Engineer: Which surface does this nanobody cover? The target is a CPXCG motif-containing cysteine-rich protein from the Alteromonas/Salinimonas group.

Target sequence: MNANEQHEYMCPHCNHINEIEHDCIRNMYKEQYTKCSECGANLEIVPADGIGDQINLVVSVAAPDNAIS

Starting nanobody: QVQLVESGGGSVQAGGSLRLSCAASGQSLSNFVAGWFRQAPGKEREGVAALNPVLGRTYYADSVKGRFTVSLDNAKNTVYLQMNSLKPEDTALYYCAAVDLRTATNAHEGLVDYWGQGTQVTVSA

The predicted pose of the binder on its target:
């Protein structure tokens, strides 16, 4: 596993490009929550399959204070 | 609100080349992960190639790496798939696909927002 790999994604609310370290994405197909670094929107990220066995970050706006399950 | 029209399919002998085109209308493809899927008879549809223009990333199925190249012409709002060194196993119906950049960073069949109708590629031995 190469440390320092970053995955970019776009905030669906403000279009800011955010980053998440690869090491923070360990639960494929399970939602995780973060905040956009620019606008503070609560975001749901689901790491999923993509073309070429490369990760696909599926992103949506989550409700405020959404509980992490 | 996005219409995708593929062209460029046809029949070719193994070792040959084809270039598929997918012209989009309604919205700019610069707002999408644009790409190509294919479905051979009796098989499930599979991802072939995709381009995320905001992240500057291209993705290819292992079976086509080094042979296929995806590209985008913003002025023509058209995504291309250059297919070189074609093999009989590349025979399939090829679909253009667009995935909203705000919802995904790569492409997967279950997340495609807009599909084209497909163009047939047939590669004979």
């Amino acid at each position: 596993m190469n440390a320092n790999e970053q995955h970019e994604y776009m905030c669906p609310h403000c279009n800011h490009i955010n980053e998440i370290e690869h090491d923070c994405i360990r639960n494929m197909y399970k939602e995780q929550y973060t905040k956009c670094s620019e606008c503070g929107a609560n975001l749901e990220i689901v790491p999923a399959d993509g073309i070429g066995d490369q990760i696909n970050l599926v992103v949506s706006v989550a409700a405020p204070d959404n509980a992490i399950s | 609100q996005v219409q995708l029209v593929e062209s460029g399919g046809g029949s070719v002998q193994a070792g040959g080349s084809l270039r598929l085109s997918c012209a989009a209308s309604g919205q700019s493809l610069s707002n999408f992960v644009a790409g190509w899927f294919r479905q051979a008879p009796g098989k499930e549809r599979e991802g072939v190639a995709a381009l995320n223009p905001v992240l500057g990333r291209t993705y290819y199925a292992d079976s086509v790496k080094g042979r296929f190249t995806v590209s985008l012409d913003n002025a023509k709002n058209t995504v291309y798939l250059q297919m070189n060194s074609l093999k009989p196993e590349d025979t399939a119906l090829y679909y253009c696909a667009a995935v909203d950049l705000r919802t995904a960073t790569n492409a997967h069949e279950g997340l495609v927002d807009y599909w084209g109708q497909g163009t047939q590629v047939t590669v004979s031995a």

Analyst: It covers several strands and their adjoining loops. The binder's CDR2 lies against target E8, M10 and I17 and reaches I51 and Q54, while CDR3 pairs with the L57–V59 strand and follows the D49–Q54 loop. Numbering is sequential along each chain, not by an antibody scheme. All structures and outcomes here are model predictions, untested by experiment.

Engineer: What does the first trial, A107->L in CDR3, do?

Analyst: It is expected to enhance affinity, and becomes the current lead. Like alanine, leucine touches target I51 and shares a backbone hydrogen bond with it, but now binder framework residue F37 meets I51 too. The larger side chain probably completes a hydrophobic cluster around that isoleucine.

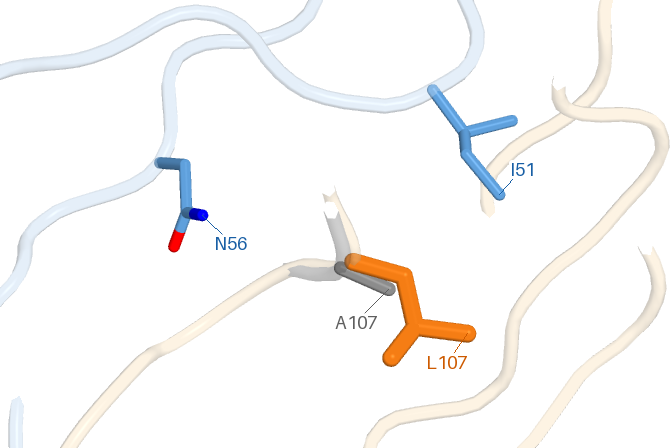
A107->L beside target I51 and N56, with the old side chain gray, the new one orange and target residues blue. The close-ups each come from a single predicted structure, whose polar contacts are dashed; the discussion ignores those that don't recur across predictions.

Engineer: What about R102->Y with A104->V, both in CDR3?

Analyst: Predicted affinity is much lower than for the current lead. Tyrosine covers target M10 and P12 as arginine does, and binder 104 still only grazes N56–V58. Binder R57 gains a salt bridge to target E8, while F37 loses I51. These shifts don't clearly explain so large a drop.

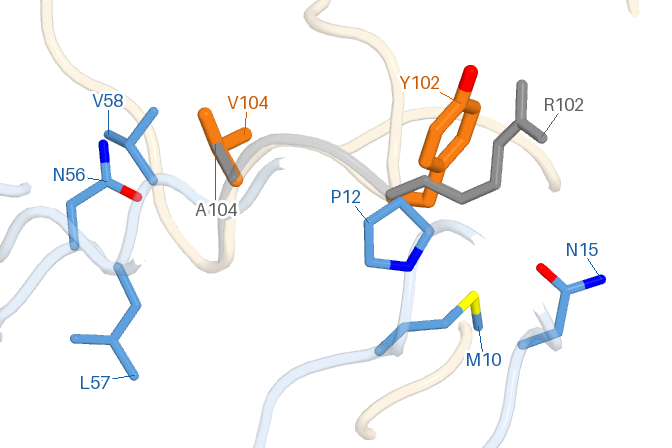
R102->Y and A104->V near target M10, P12 and N56–V58.

Engineer: And R102->V with T105->I?

Analyst: This pair is expected to reduce affinity sharply. Valine keeps target M10 and P12. Isoleucine retains the backbone bonds and adds contact with N56 and L57, but lacks the hydroxyl that bonds threonine to the target's L57 backbone. That loss is a plausible cause, though not isolated.

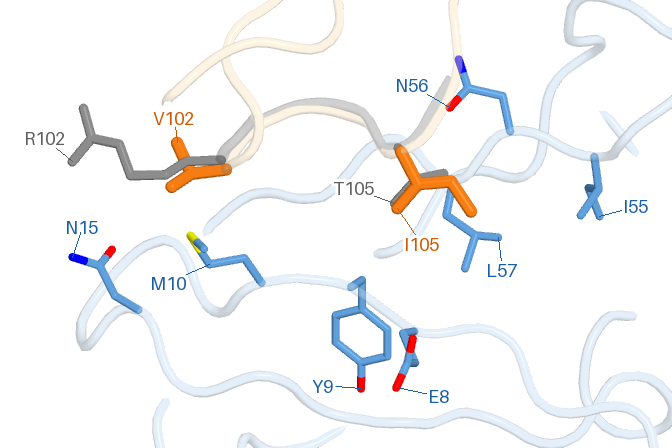
R102->V and T105->I near target Y9, M10, N56 and L57.

Engineer: Suppose L55->Y in CDR2 comes with A104->L and T105->I?

Analyst: Predicted affinity falls far below the current lead's, and the complex cannot be placed reliably. In the lead, binder L55 rests against target E8 and I17, and A104 skims the strand that T105 bonds to. Crowding or the missing hydroxyl could be responsible.

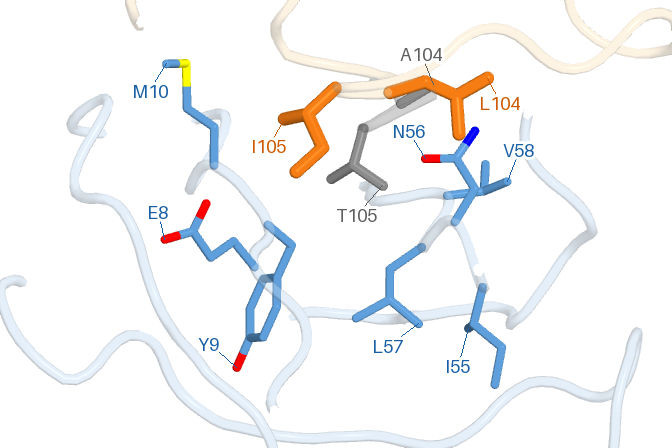
A104->L and T105->I near target Y9 and N56–V58.

Engineer: How does Y59->S in CDR2 fare alone?

Analyst: Predicted affinity is lower. Serine still touches target I51 and Q54, and even adds a hydrogen bond to Q54. The tyrosine ring's broad surface seems worth more than that bond, which must compete with water.

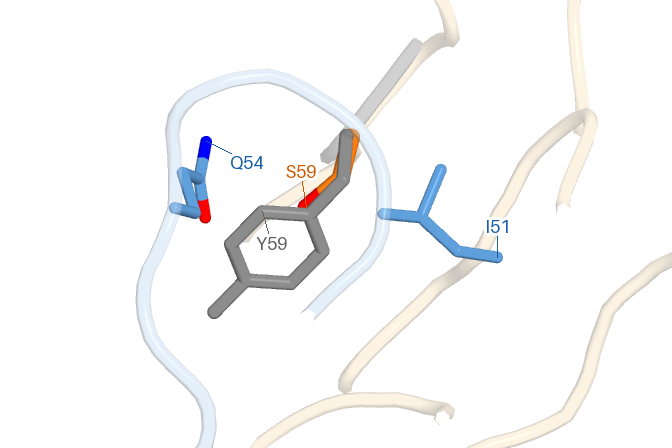
Y59->S beside target I51 and Q54.

Engineer: What of N52->H in CDR2 with L101->A in CDR3?

Analyst: Together they are expected to enhance affinity, so both join A107->L in the current lead. Histidine reaches target M10, where asparagine has no consistent contact, and binder 101 only brushes M10 either way. Binder T105 also settles against target L57, and N106 against I51. The loops may fit more closely, but neither swap can be credited alone.

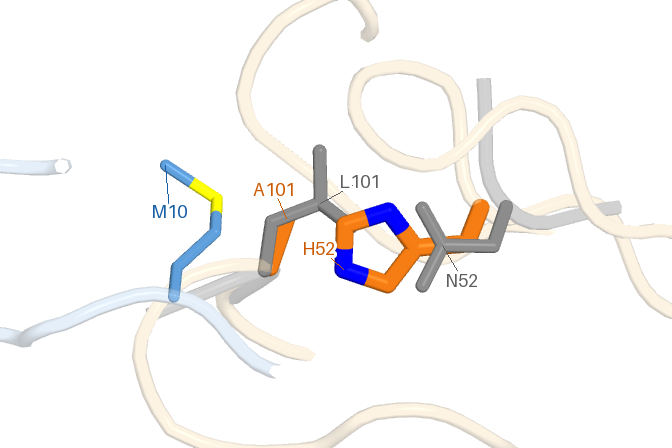
N52->H and L101->A around target M10.

Engineer: Then what does A101->V do?

Analyst: Predicted affinity is essentially unchanged, so alanine stays. Valine makes fuller contact with target M10, but binder H52 loses that methionine and T105 loses its close fit against L57. It looks like an even trade.

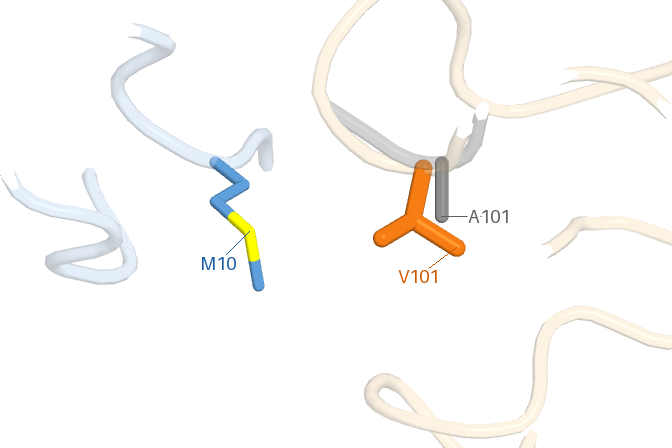
A101->V beside target M10.

Engineer: How about L55->N with L107->A?

Analyst: They are expected to reduce affinity. Asparagine hydrogen-bonds to target E8 but gives up I17, and binder H52 loses M10. Alanine keeps both kinds of contact with target I51, but it undoes the first trial's favorable swap, so it probably shares responsibility.

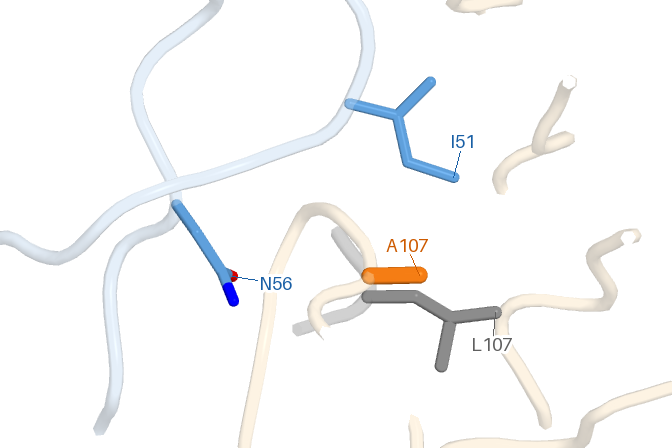
L107->A near target I51 and N56.

Engineer: What happens with L55->W and T105->E?

Analyst: Predicted affinity is far lower, with no dependable binding arrangement. Tryptophan is much bulkier than the leucine lying over target E8 and I17. Glutamate puts a charge where threonine fits against Y9 and L57, and cannot donate its hydrogen bond. Either could be disruptive.

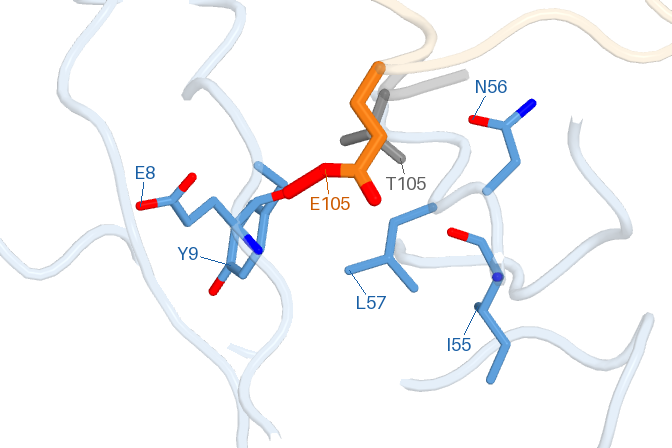
T105->E near target Y9, N56 and L57.

Engineer: And R57->H in CDR2 with N106->Q in CDR3?

Analyst: That trial is expected to reduce affinity greatly. Histidine bonds to target E8, where arginine has no stable contact in this lead. Glutamine keeps asparagine's contacts, and binder T105 gains a bond to N56. However, binder L107 loses both its backbone bond and its close fit with target I51. Perhaps the longer glutamine displaces its neighbor.

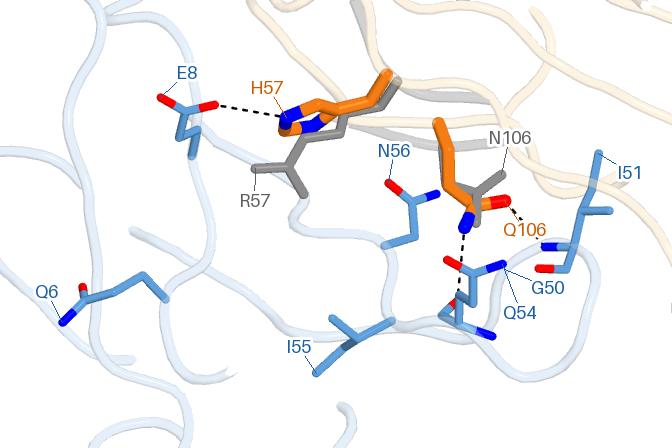
R57->H and N106->Q near target E8, I51, Q54 and N56.

Engineer: What do R102->L, H108->N and L111->Y do in CDR3?

Analyst: Predicted affinity is higher, and all three enter the current lead. Leucine keeps target M10 and exchanges P12 for N15. Asparagine stays against target D49 and adds hydrogen bonds to its backbone and to Y29. Tyrosine covers A48 and V58, where the old leucine only grazes N56 and V58. Both the polar bonds and the added hydrophobic cover could contribute.

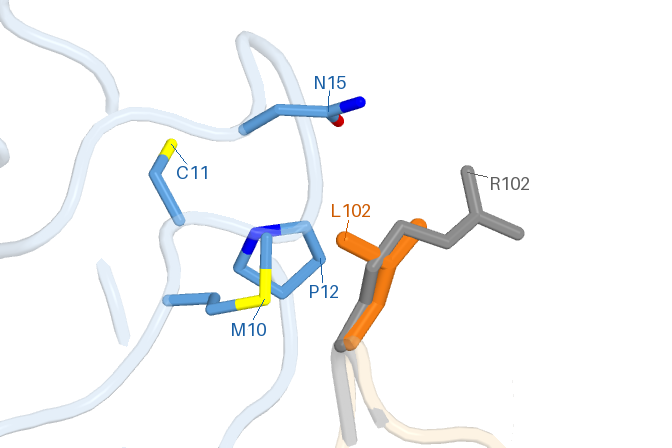
R102->L among target M10, C11, P12 and N15.

Engineer: What about L55->F, T103->R and Y111->N?

Analyst: This combination is expected to reduce affinity. Phenylalanine adds target Y9 and M10 to leucine's contacts, and arginine preserves the backbone bond to V59. But asparagine loses A48, while binder N108 loses its Y29 bond and its close fit against D49. Weakening that edge may outweigh the gains.

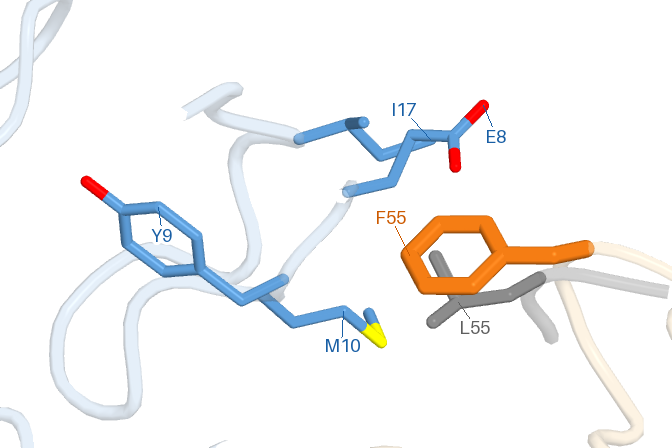
L55->F beside target E8, Y9, M10 and I17.

Engineer: And Y59->T, L102->F and Y111->I?

Analyst: Predicted affinity is much lower, and the binder's position becomes uncertain. The swaps remove the rings covering target I51 and Q54 and covering A48 and V58, while adding bulk near M10. Lost cover would fit the Y59->S result, but that is only an inference.

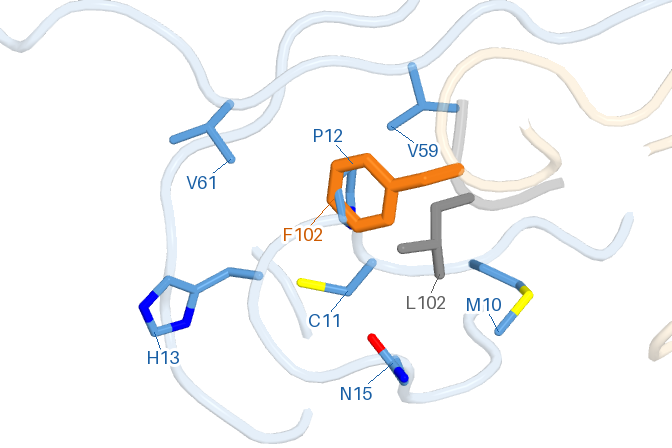
L102->F laid onto the earlier design's pose, near target M10, P12 and N15.

Engineer: How do A101->N, T103->I and Y111->F fare?

Analyst: They are expected to reduce affinity substantially. Yet binder 101 still skims target M10, 103 keeps its backbone bond to V59, and phenylalanine covers A48 and V58 as tyrosine does. Binder N108 loses its close fit against D49, but the contacts leave the size of the drop unexplained.

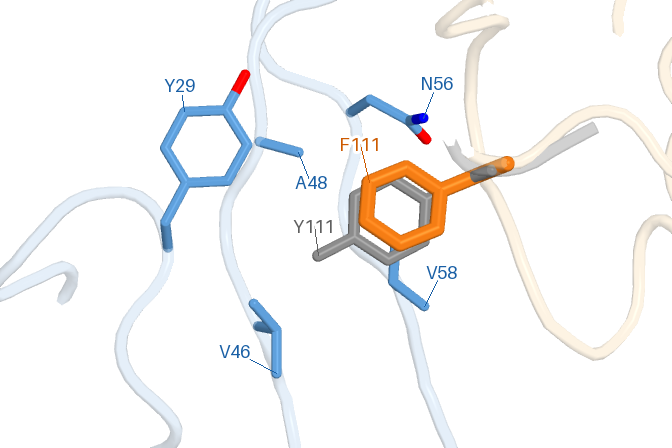
Y111->F near target Y29, A48 and V58.

Engineer: What comes of A50->G in CDR2 with T105->S and L107->F?

Analyst: Predicted affinity is far lower, and no trustworthy complex emerges. Glycine removes a methyl group that brushes target I51, and phenylalanine may crowd the same residue. Serine keeps a hydroxyl but drops threonine's methyl, possibly loosening the fit against Y9 and L57.

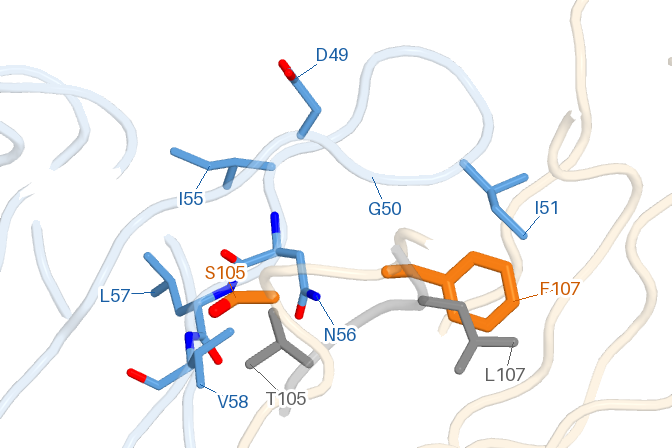
T105->S and L107->F laid onto the earlier design's pose, near target I51, N56 and L57.

Engineer: And V54->F in CDR2 with A101->I and N106->D?

Analyst: These are expected to reduce affinity sharply. Phenylalanine adds target I17 to valine's M10 contact, and isoleucine presses more fully against M10. Aspartate, which cannot donate hydrogen bonds as asparagine's amide does, loses the bond to the target's Q54 backbone. Binder T105, L107 and N108 also lose contacts, suggesting that this part of CDR3 loosens.

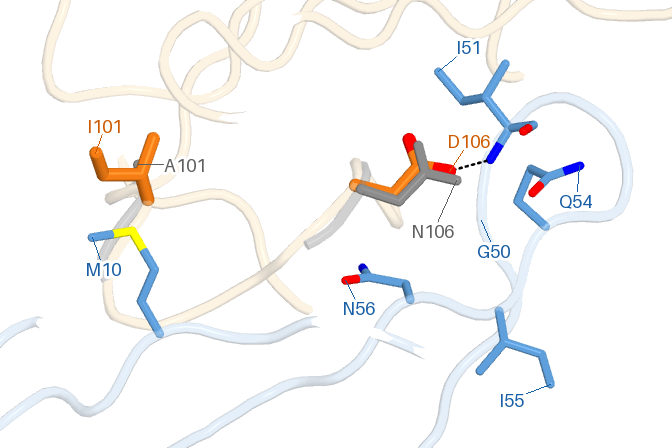
A101->I and N106->D near target M10, I51, Q54 and N56.

Engineer: What about A50->V with L107->H?

Analyst: Predicted affinity is much lower, with the binding geometry unresolved. Both binder positions adjoin target I51 in the lead. Valine may crowd that spot, and a polar histidine may suit it less well than leucine.

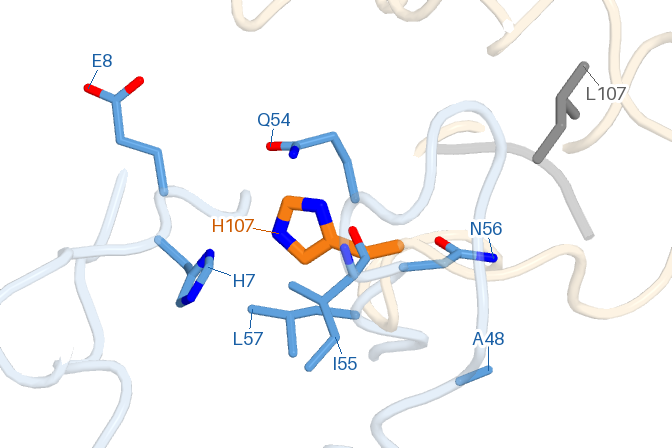
L107->H laid onto the earlier design's pose, with target Q54, N56 and L57 drawn.

Engineer: How do R57->L, A104->P and N106->D turn out?

Analyst: They are expected to reduce affinity greatly, leaving no credible placement. Leucine cannot make the salt bridge that binder R57 forms with target E8 in the current lead. Proline could distort the stretch that pairs with the target strand, and aspartate again removes the amide donor.

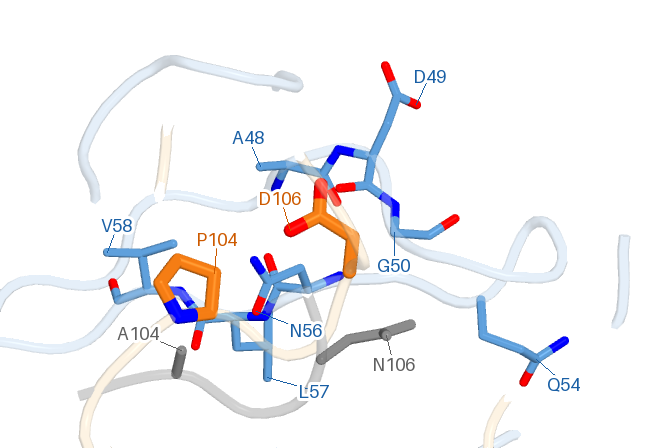
A104->P and N106->D laid onto the earlier design's pose, near target G50, Q54 and N56–V58.

Engineer: What does T103->F do alone?

Analyst: Predicted affinity is lower. The backbone bond to target V59 survives, and both the new ring and binder L102 gain contact with P12, so the contacts don't explain the loss. Threonine may simply support the strand-like shape better.

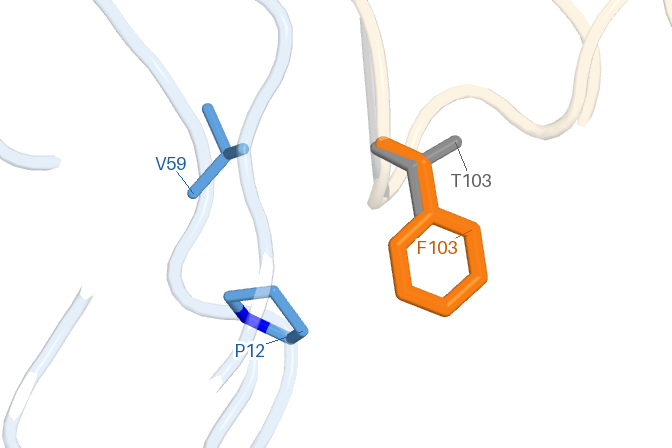
T103->F beside target P12 and V59.

Engineer: Which design is best overall?

Analyst: The current lead, carrying N52->H, L101->A, R102->L, A107->L, H108->N and L111->Y. Its predicted affinity is much higher than the starting nanobody's, and its interface is modelled with confidence.

Final sequence: QVQLVESGGGSVQAGGSLRLSCAASGQSLSNFVAGWFRQAPGKEREGVAALHPVLGRTYYADSVKGRFTVSLDNAKNTVYLQMNSLKPEDTALYYCAAVDALTATNLNEGYVDYWGQGTQVTVSA

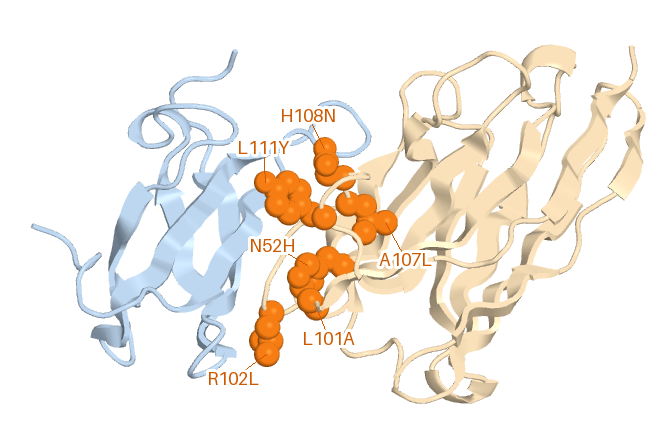
The final complex, with the target pale blue, the binder pale orange and side chains that differ from the start as orange spheres.

Engineer: So what does this target want from a binder?

Analyst: The predictions favor a CDR3 that pairs with the target's backbone, with hydrophobic cover on either side. Binder T103 and T105 bond to target V59 and L57, and N106 to the I51 and Q54 backbone. Short polar side chains seem to suit these positions, although T105 and N106 change only alongside other swaps.

Around target I51, the predictions favor leucine at binder 107 and an aromatic ring at 59, joined by F37. Binder V54 and L102 cover target M10, L55 covers E8 and I17, and R57 can pair with E8. The favored edge has N108 bonding to target Y29 and D49, and Y111 over A48 and V58.

They argue against shrinking Y59 to serine, putting phenylalanine at 103, and combinations that replace T105 or N106 or put a ring at 107. An added contact alone is a poor guide, since several variants gain one and still have lower predicted affinity.